The target was a pentapeptide repeat-containing protein from Spiroplasma.

Target sequence: MKTLQDLIKDLTGITVKQNQINNYLEHEILDLQGTNLINANLEEADLTGAKLYSADLRNANLEYANLRSANLENACLVCANLEDAFLLGARITKEQLDQLTVIKEDE

Starting minibinder sequence: DSKAQRIKNMRRNVNSLLYKKGRKLKKYFSDEIVDRFISALKEMSEEMIKEGKSEFSIPKVIDMKAYLMMETLNQ

Structure prediction before any mutation:
Amino acid sequence: MKTLQDLIKDLTGITVKQNQINNYLEHEILDLQGTNLINANLEEADLTGAKLYSADLRNANLEYANLRSANLENACLVCANLEDAFLLGARITKEQLDQLTVIKEDE
Amino acid sequence: DSKAQRIKNMRRNVNSLLYKKGRKLKKYFSDEIVDRFISALKEMSEEMIKEGKSEFSIPKVIDMKAYLMMETLNQ
Repeated sequence: MKTLQDLIKDLTGITVKQNQINNYLEHEILDLQGTNLINANLEEADLTGAKLYSADLRNANLEYANLRSANLENACLVCANLEDAFLLGARITKEQLDQLTVIKEDE
Repeated sequence: DSKAQRIKNMRRNVNSLLYKKGRKLKKYFSDEIVDRFISALKEMSEEMIKEGKSEFSIPKVIDMKAYLMMETLNQ
């Protein structure tokens, strides 16, 4: 399978440089706002600073996920697993944290 | 079936993300170039789904490739 760097060169005539890839990885924030992530496997995912505003995370596995500085406002966390997740600086309300103790829907 | 429902959700999320990226890219690139780029990303996403890639990995790769496409305008 051709790499997508090859695709960009084919379409534009411009070769993507490694420093541009590195800049993305170091600085850009993934926008998952409003997405349906029910039952998602996000174990150990690097979601630092991620936009998860209004995402549906019911029953999602977020064990060991890096959620530092992530925006979880209005996200649904019913039955989500946040064990050992890193939440320093995350935007999350006490009401949302209480959702983690709610009886699971499935079963 | 929860696996089938996860895949359906993943496809819906991918389609929504590709639509958004395509609209932004069409402000700067021709419709033909953007349509070919988006079609290739859709094919890539289907292969990633078959490989068992996560609900984080697939949108991250799409987001990165769209970012890199935009970066060609800064050369």

All structures and changes in binding were computed predictions, unconfirmed by measurement.

## Variant 1

With K60->Y and Q75->M in place, the binder was predicted to bind far worse than the start. Binder K60 had grazed target Y24, L25 and L30, while binder Q75 had touched target I14 and hydrogen-bonded to target Q20. The variant could not be placed reliably, leaving the cause unclear, and the start remained the working design.

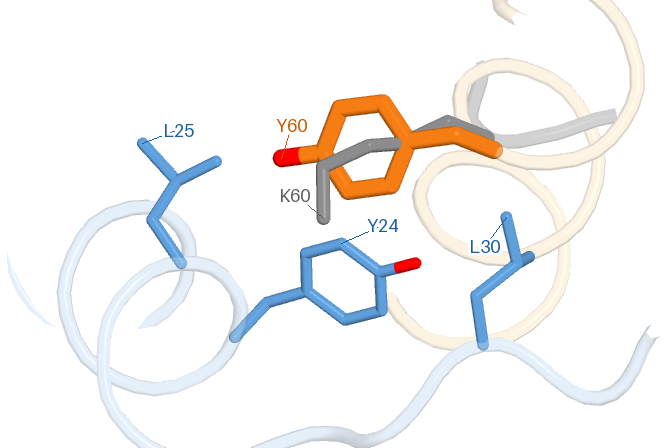
K60->Y overlaid on the earlier pose near target Y24, L25 and L30, with the old side chain gray, the new one orange and target residues blue. Dashes in these pictures mark polar contacts in a single prediction; only those that persist from model to model count as bonds in the text.

## Variant 2

The E55->L variant was expected to lose much of its affinity and was dropped. The glutamate, in binder helix 3, had rested against target L37 and A40 and hydrogen-bonded to the backbone of target N41. Leucine's side chain cannot make that bond, though no dependable model emerged to show whether this was the cause.

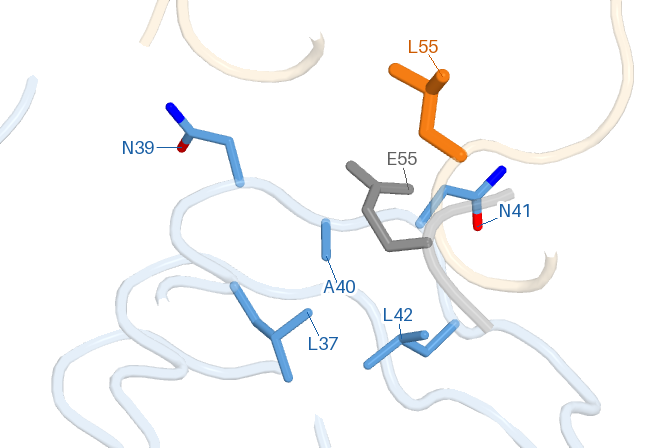
E55->L overlaid on the earlier pose near target L37, A40 and N41.

## Variant 3

F37->V strongly disfavored predicted complex formation and was set aside. In binder helix 2, the phenylalanine had covered target L7, I8 and L11. The variant's placement was uncertain, but valine was probably too short to span this hydrophobic patch.

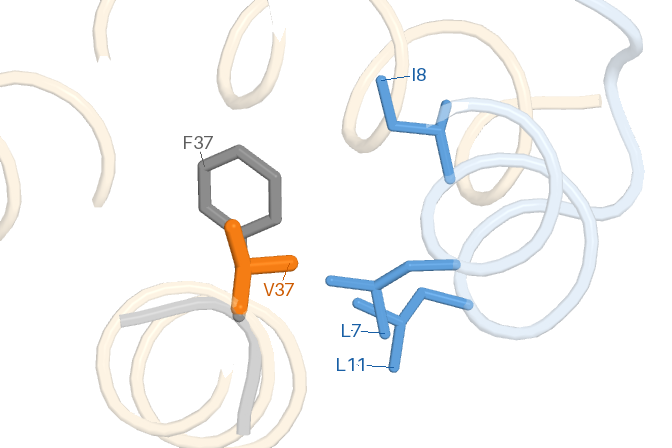
F37->V overlaid on the earlier pose near target L7, I8 and L11.

## Variant 4

With M64->W, modelled binding was far worse, so methionine stayed. It had lain against target Y24 from binder helix 3. The bulky indole may not have fitted there, although no reliable complex was available to check.

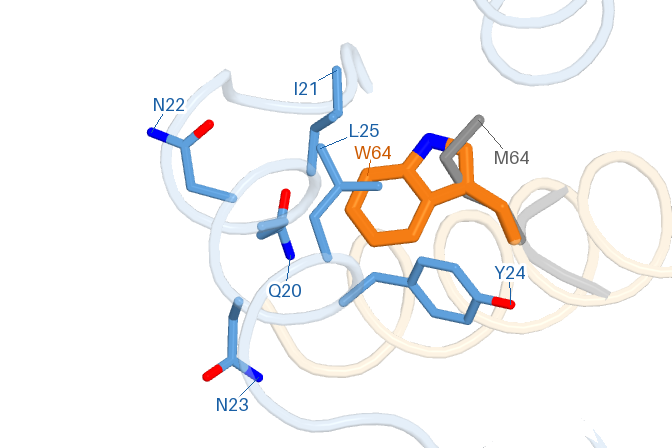
M64->W overlaid on the earlier pose near target I21, Y24 and L25.

## Variant 5

The variant carrying D63->F and Y67->W lost much of its predicted affinity and was dropped. Binder D63 and Y67 had hydrogen-bonded to target Y24 and N23, respectively. Disrupting those bonds could have been costly, but the new arrangement was unresolved and neither substitution was tested alone.

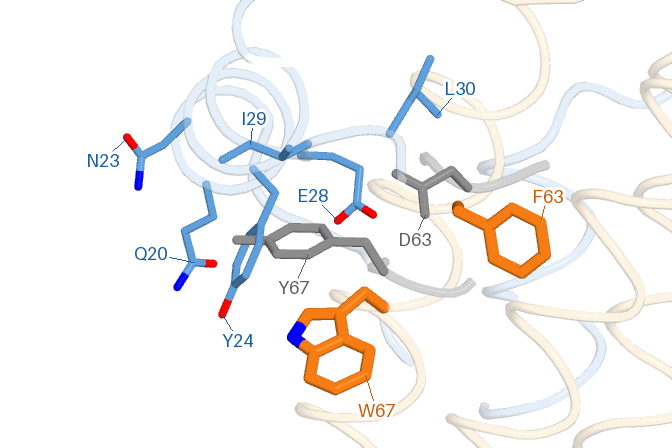
D63->F and Y67->W near target N23, Y24, E28 and L30.

## Variant 6

Together, P59->L and V61->F favored predicted complex formation, and both entered the working design. Binder P59 had contacted target L32, whereas leucine lightly brushed target L30, L32, L37 and L42. Binder F61 just reached target L4, where valine had lacked a steady partner. Removing proline may have steadied helix 3, but contacts from binder helix 1 also shifted, and the contributions could not be separated.

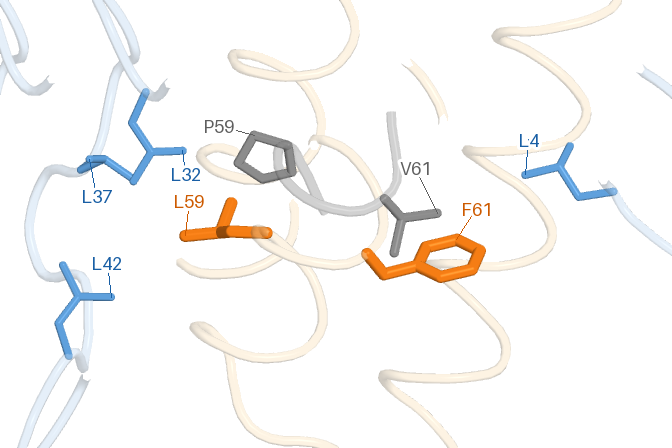
P59->L and V61->F near target L4, L32, L37 and L42.

## Variant 7

With F37->N, the binder was expected to bind worse than the new working design, so phenylalanine stayed. Asparagine still touched target L11, but binder R36 lost that residue and binder M69 lost target I8 and L11. As with valine, a smaller side chain seemed unable to support this hydrophobic cluster.

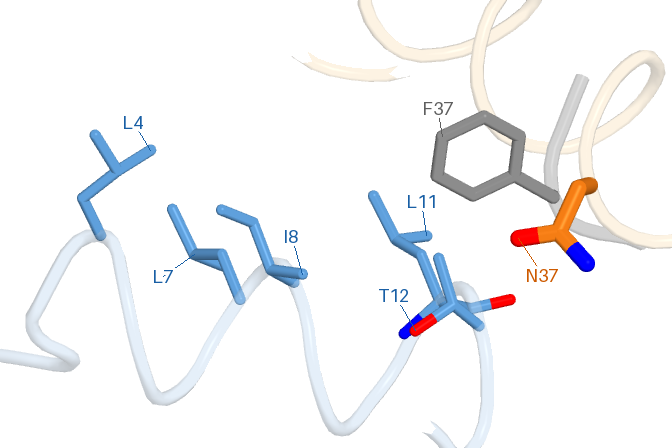
F37->N near target L7, I8 and L11.

## Variant 8

The variant with M64->Y and T72->S suffered a large loss of computed affinity and was discarded. Binder position 64 kept target Y24, added a backbone hydrogen bond to it, and exchanged target L25 for I21. Binder position 72 still met target I14. Despite further new hydrogen bonds, binder K60, Y67 and L68 lost packing, suggesting that helix 3 sat less snugly.

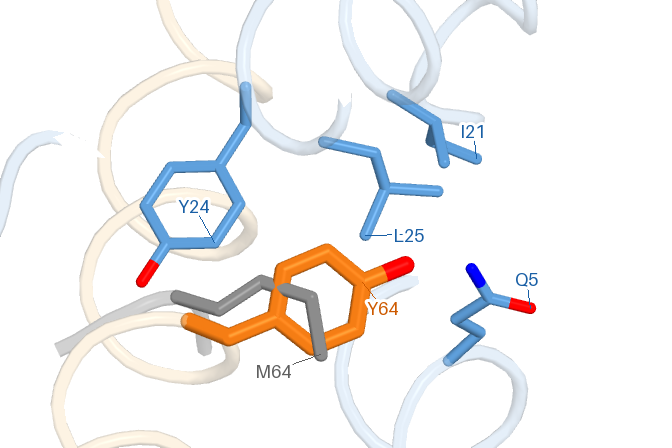
M64->Y near target I21, Y24 and L25.

## Variant 9

M44->Y left predicted complex formation about the same and was not retained. The methionine, in binder helix 2, had no steady partner, while tyrosine hydrogen-bonded to the backbone of target K2. A bond so near the chain's end may have offered little advantage over bonding to water.

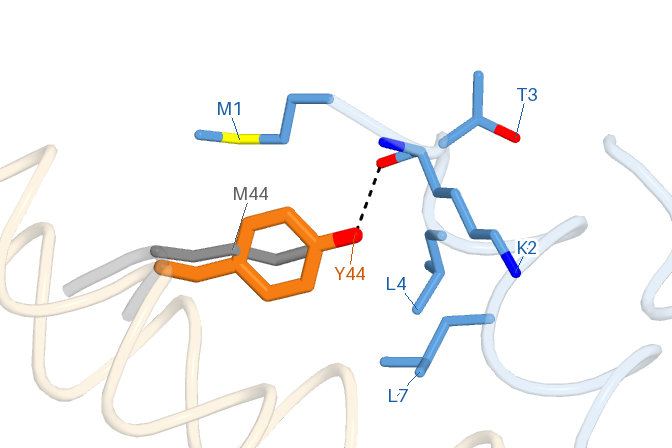
M44->Y near target K2, L4 and L7.

## Variant 10

With D63->P and L68->I in place, predicted binding was worse, and neither was kept. Proline retained contact with target L30 but gave up aspartate's hydrogen bonds to target Y24 and the D31 backbone. Isoleucine traded target Q20 for I8. The lost bonds and a proline within helix 3 plausibly outweighed a new salt bridge between binder K21 and target D31.

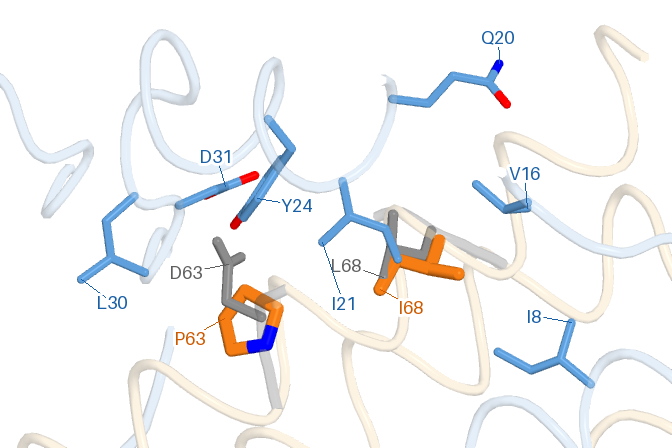
D63->P and L68->I near target I8, Q20, Y24 and D31.

## Variant 11

The A40->L variant was predicted to lose affinity and was dropped. Alanine had touched target L7 from binder helix 2, and leucine reached target L4 as well, but binder M69 lost target L11. The added bulk may have disturbed neighboring packing.

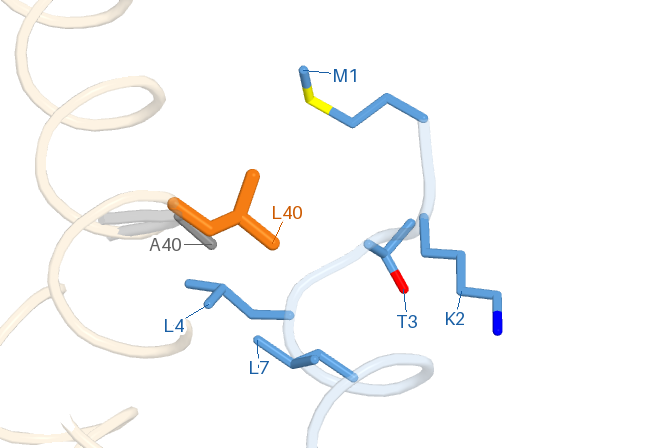
A40->L near target L4 and L7.

## Variant 12

E55->L, now tried alongside binder L59 and F61, favored modelled complex formation and joined the working design. Leucine kept target A40 and replaced the hydrogen bond to the target N41 backbone with hydrophobic contact to target L42. The same substitution had fared far worse in variant 2, so its value depended on the other helix 3 substitutions, which perhaps positioned it to reach this patch.

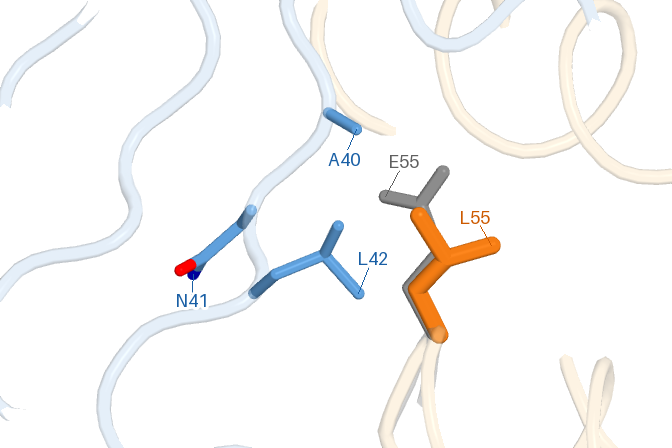
E55->L near target A40, N41 and L42.

## Variant 13

With F29->Q, the binder was expected to bind about as well, and the working design stood. This binder loop residue had only skimmed target T12, and glutamine made no lasting contact, so there was apparently little to lose.

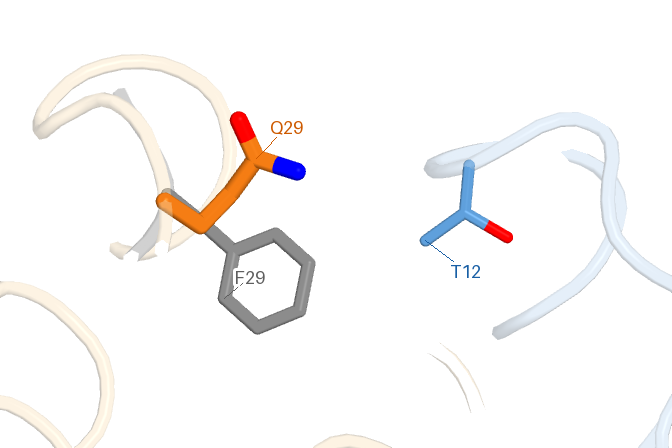
F29->Q near target T12.

## Variant 14

The E71->I variant roughly kept the working design's predicted affinity and was not adopted. Isoleucine, late in binder helix 3, settled against target Q20, which glutamate had only brushed. A nonpolar group against a polar side chain probably added little.

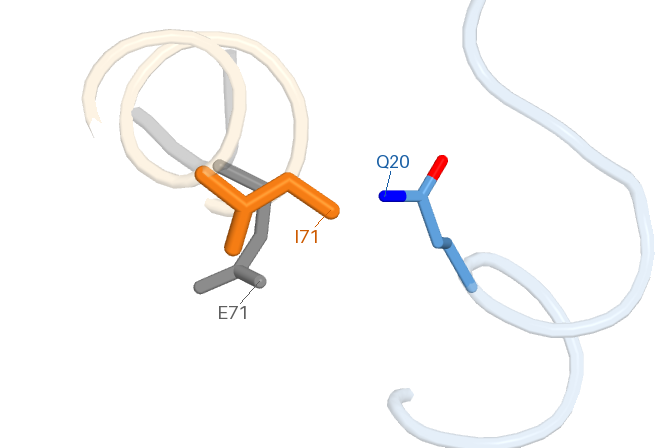
E71->I near target Q20.

## Variant 15

N13->M with M64->I strongly disfavored computed complex formation, and both were discarded. In binder helix 1, methionine preserved contact with target L37 and A40 but lost asparagine's hydrogen bonds to the backbone of target N36 and I38. Binder position 64 still touched target Y24. The missing bonds were a plausible cause, though a branched residue at 64 could also have contributed.

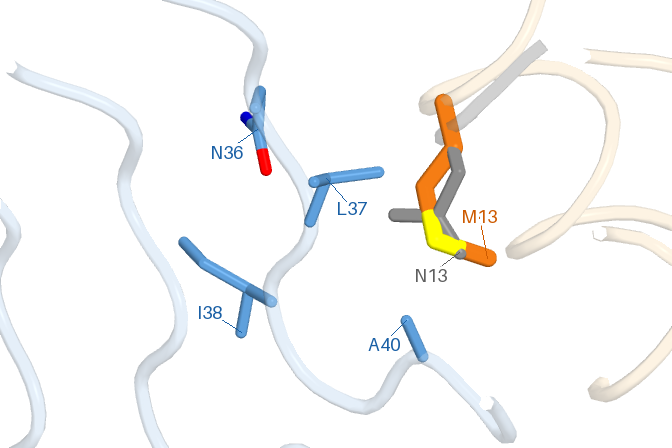
N13->M near target N36, L37, I38 and A40.

## Variant 16

With D63->Y and Q75->T, modelled binding was far worse, and neither was kept. Tyrosine spread over target Y24, I29, L30 and D31 and bonded to the target I29 backbone, but aspartate's hydrogen bonds disappeared, as did the one from binder K21 to target D31. Threonine loosened the binder's terminal contact with target I14. Broader packing apparently did not compensate.

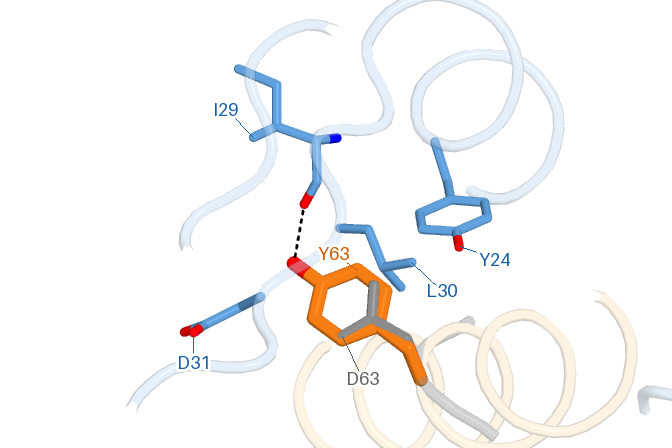
D63->Y near target Y24, I29, L30 and D31.

## Variant 17

The variant with L59->I and K65->A gained predicted affinity and became the working design. Isoleucine kept target L32, while alanine kept target L4 but gave up lysine's hydrogen bond to target Q5. Binder F37 shifted from target L4 and I8 to L7, and binder L17 reached target T35. The helices may have seated better, but the contacts did not clearly explain the gain or single out either substitution.

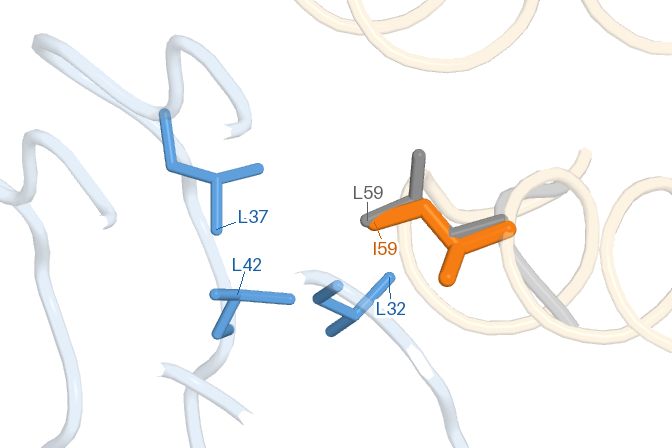
L59->I near target L32, L37 and L42.

## Variant 18

S16->N left predicted complex formation essentially unaffected and was not carried forward. From binder helix 1, both side chains touched target N36 and hydrogen-bonded to its backbone. Either small polar residue seemed adequate, although binder N9 and N13 lost some contacts.

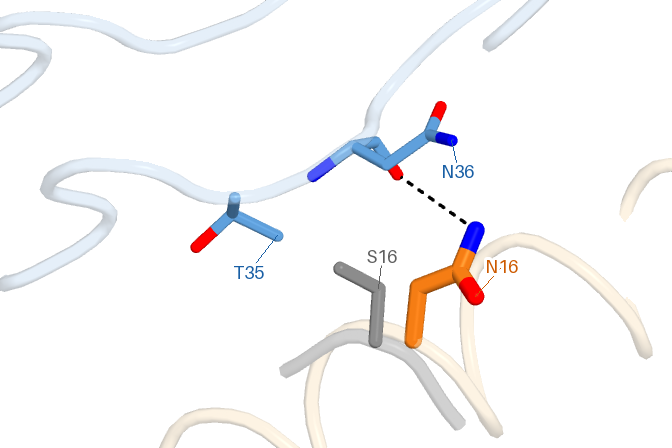
S16->N near target T35 and N36.

## What the predictions favored

The best design was variant 17, predicted to bind far better than the start and carrying E55->L, P59->I, V61->F and K65->A.

Final sequence: DSKAQRIKNMRRNVNSLLYKKGRKLKKYFSDEIVDRFISALKEMSEEMIKEGKSLFSIIKFIDMAAYLMMETLNQ

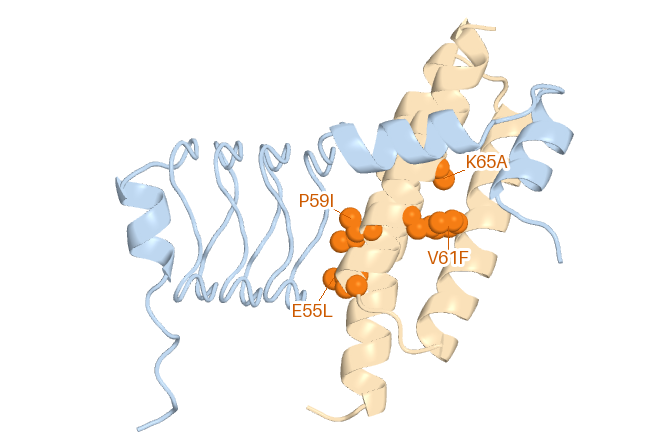
The final complex, with the target pale blue, the binder pale orange and side chains that differ from the start as orange spheres.

The predictions favored hydrophobic coverage of two target surfaces. The helical patch of target L4, L7, I8 and L11 was met by binder F37, A40, F61, A65 and M69, with a large aromatic preferred at 37 and a small residue at 40. The loop surface around target L30, L32, L42 and L47 took binder L55, F56 and I59, although leucine at 55 helped only after positions 59 and 61 had changed.

Short polar side chains were favored where the target offered backbone partners. Binder N13 bonded to target N36 and I38, and binder D63 to target D31 as well as the Y24 side chain, against which binder M64 and Y67 lay. Every variant that replaced binder N13, D63 or M64 fared worse, though most of that evidence came from paired substitutions.

The models argued against shrinking binder F37, enlarging A40, or putting aromatics at 63 or 64. Extra contacts from binder positions 44 and 71 brought no clear predicted benefit.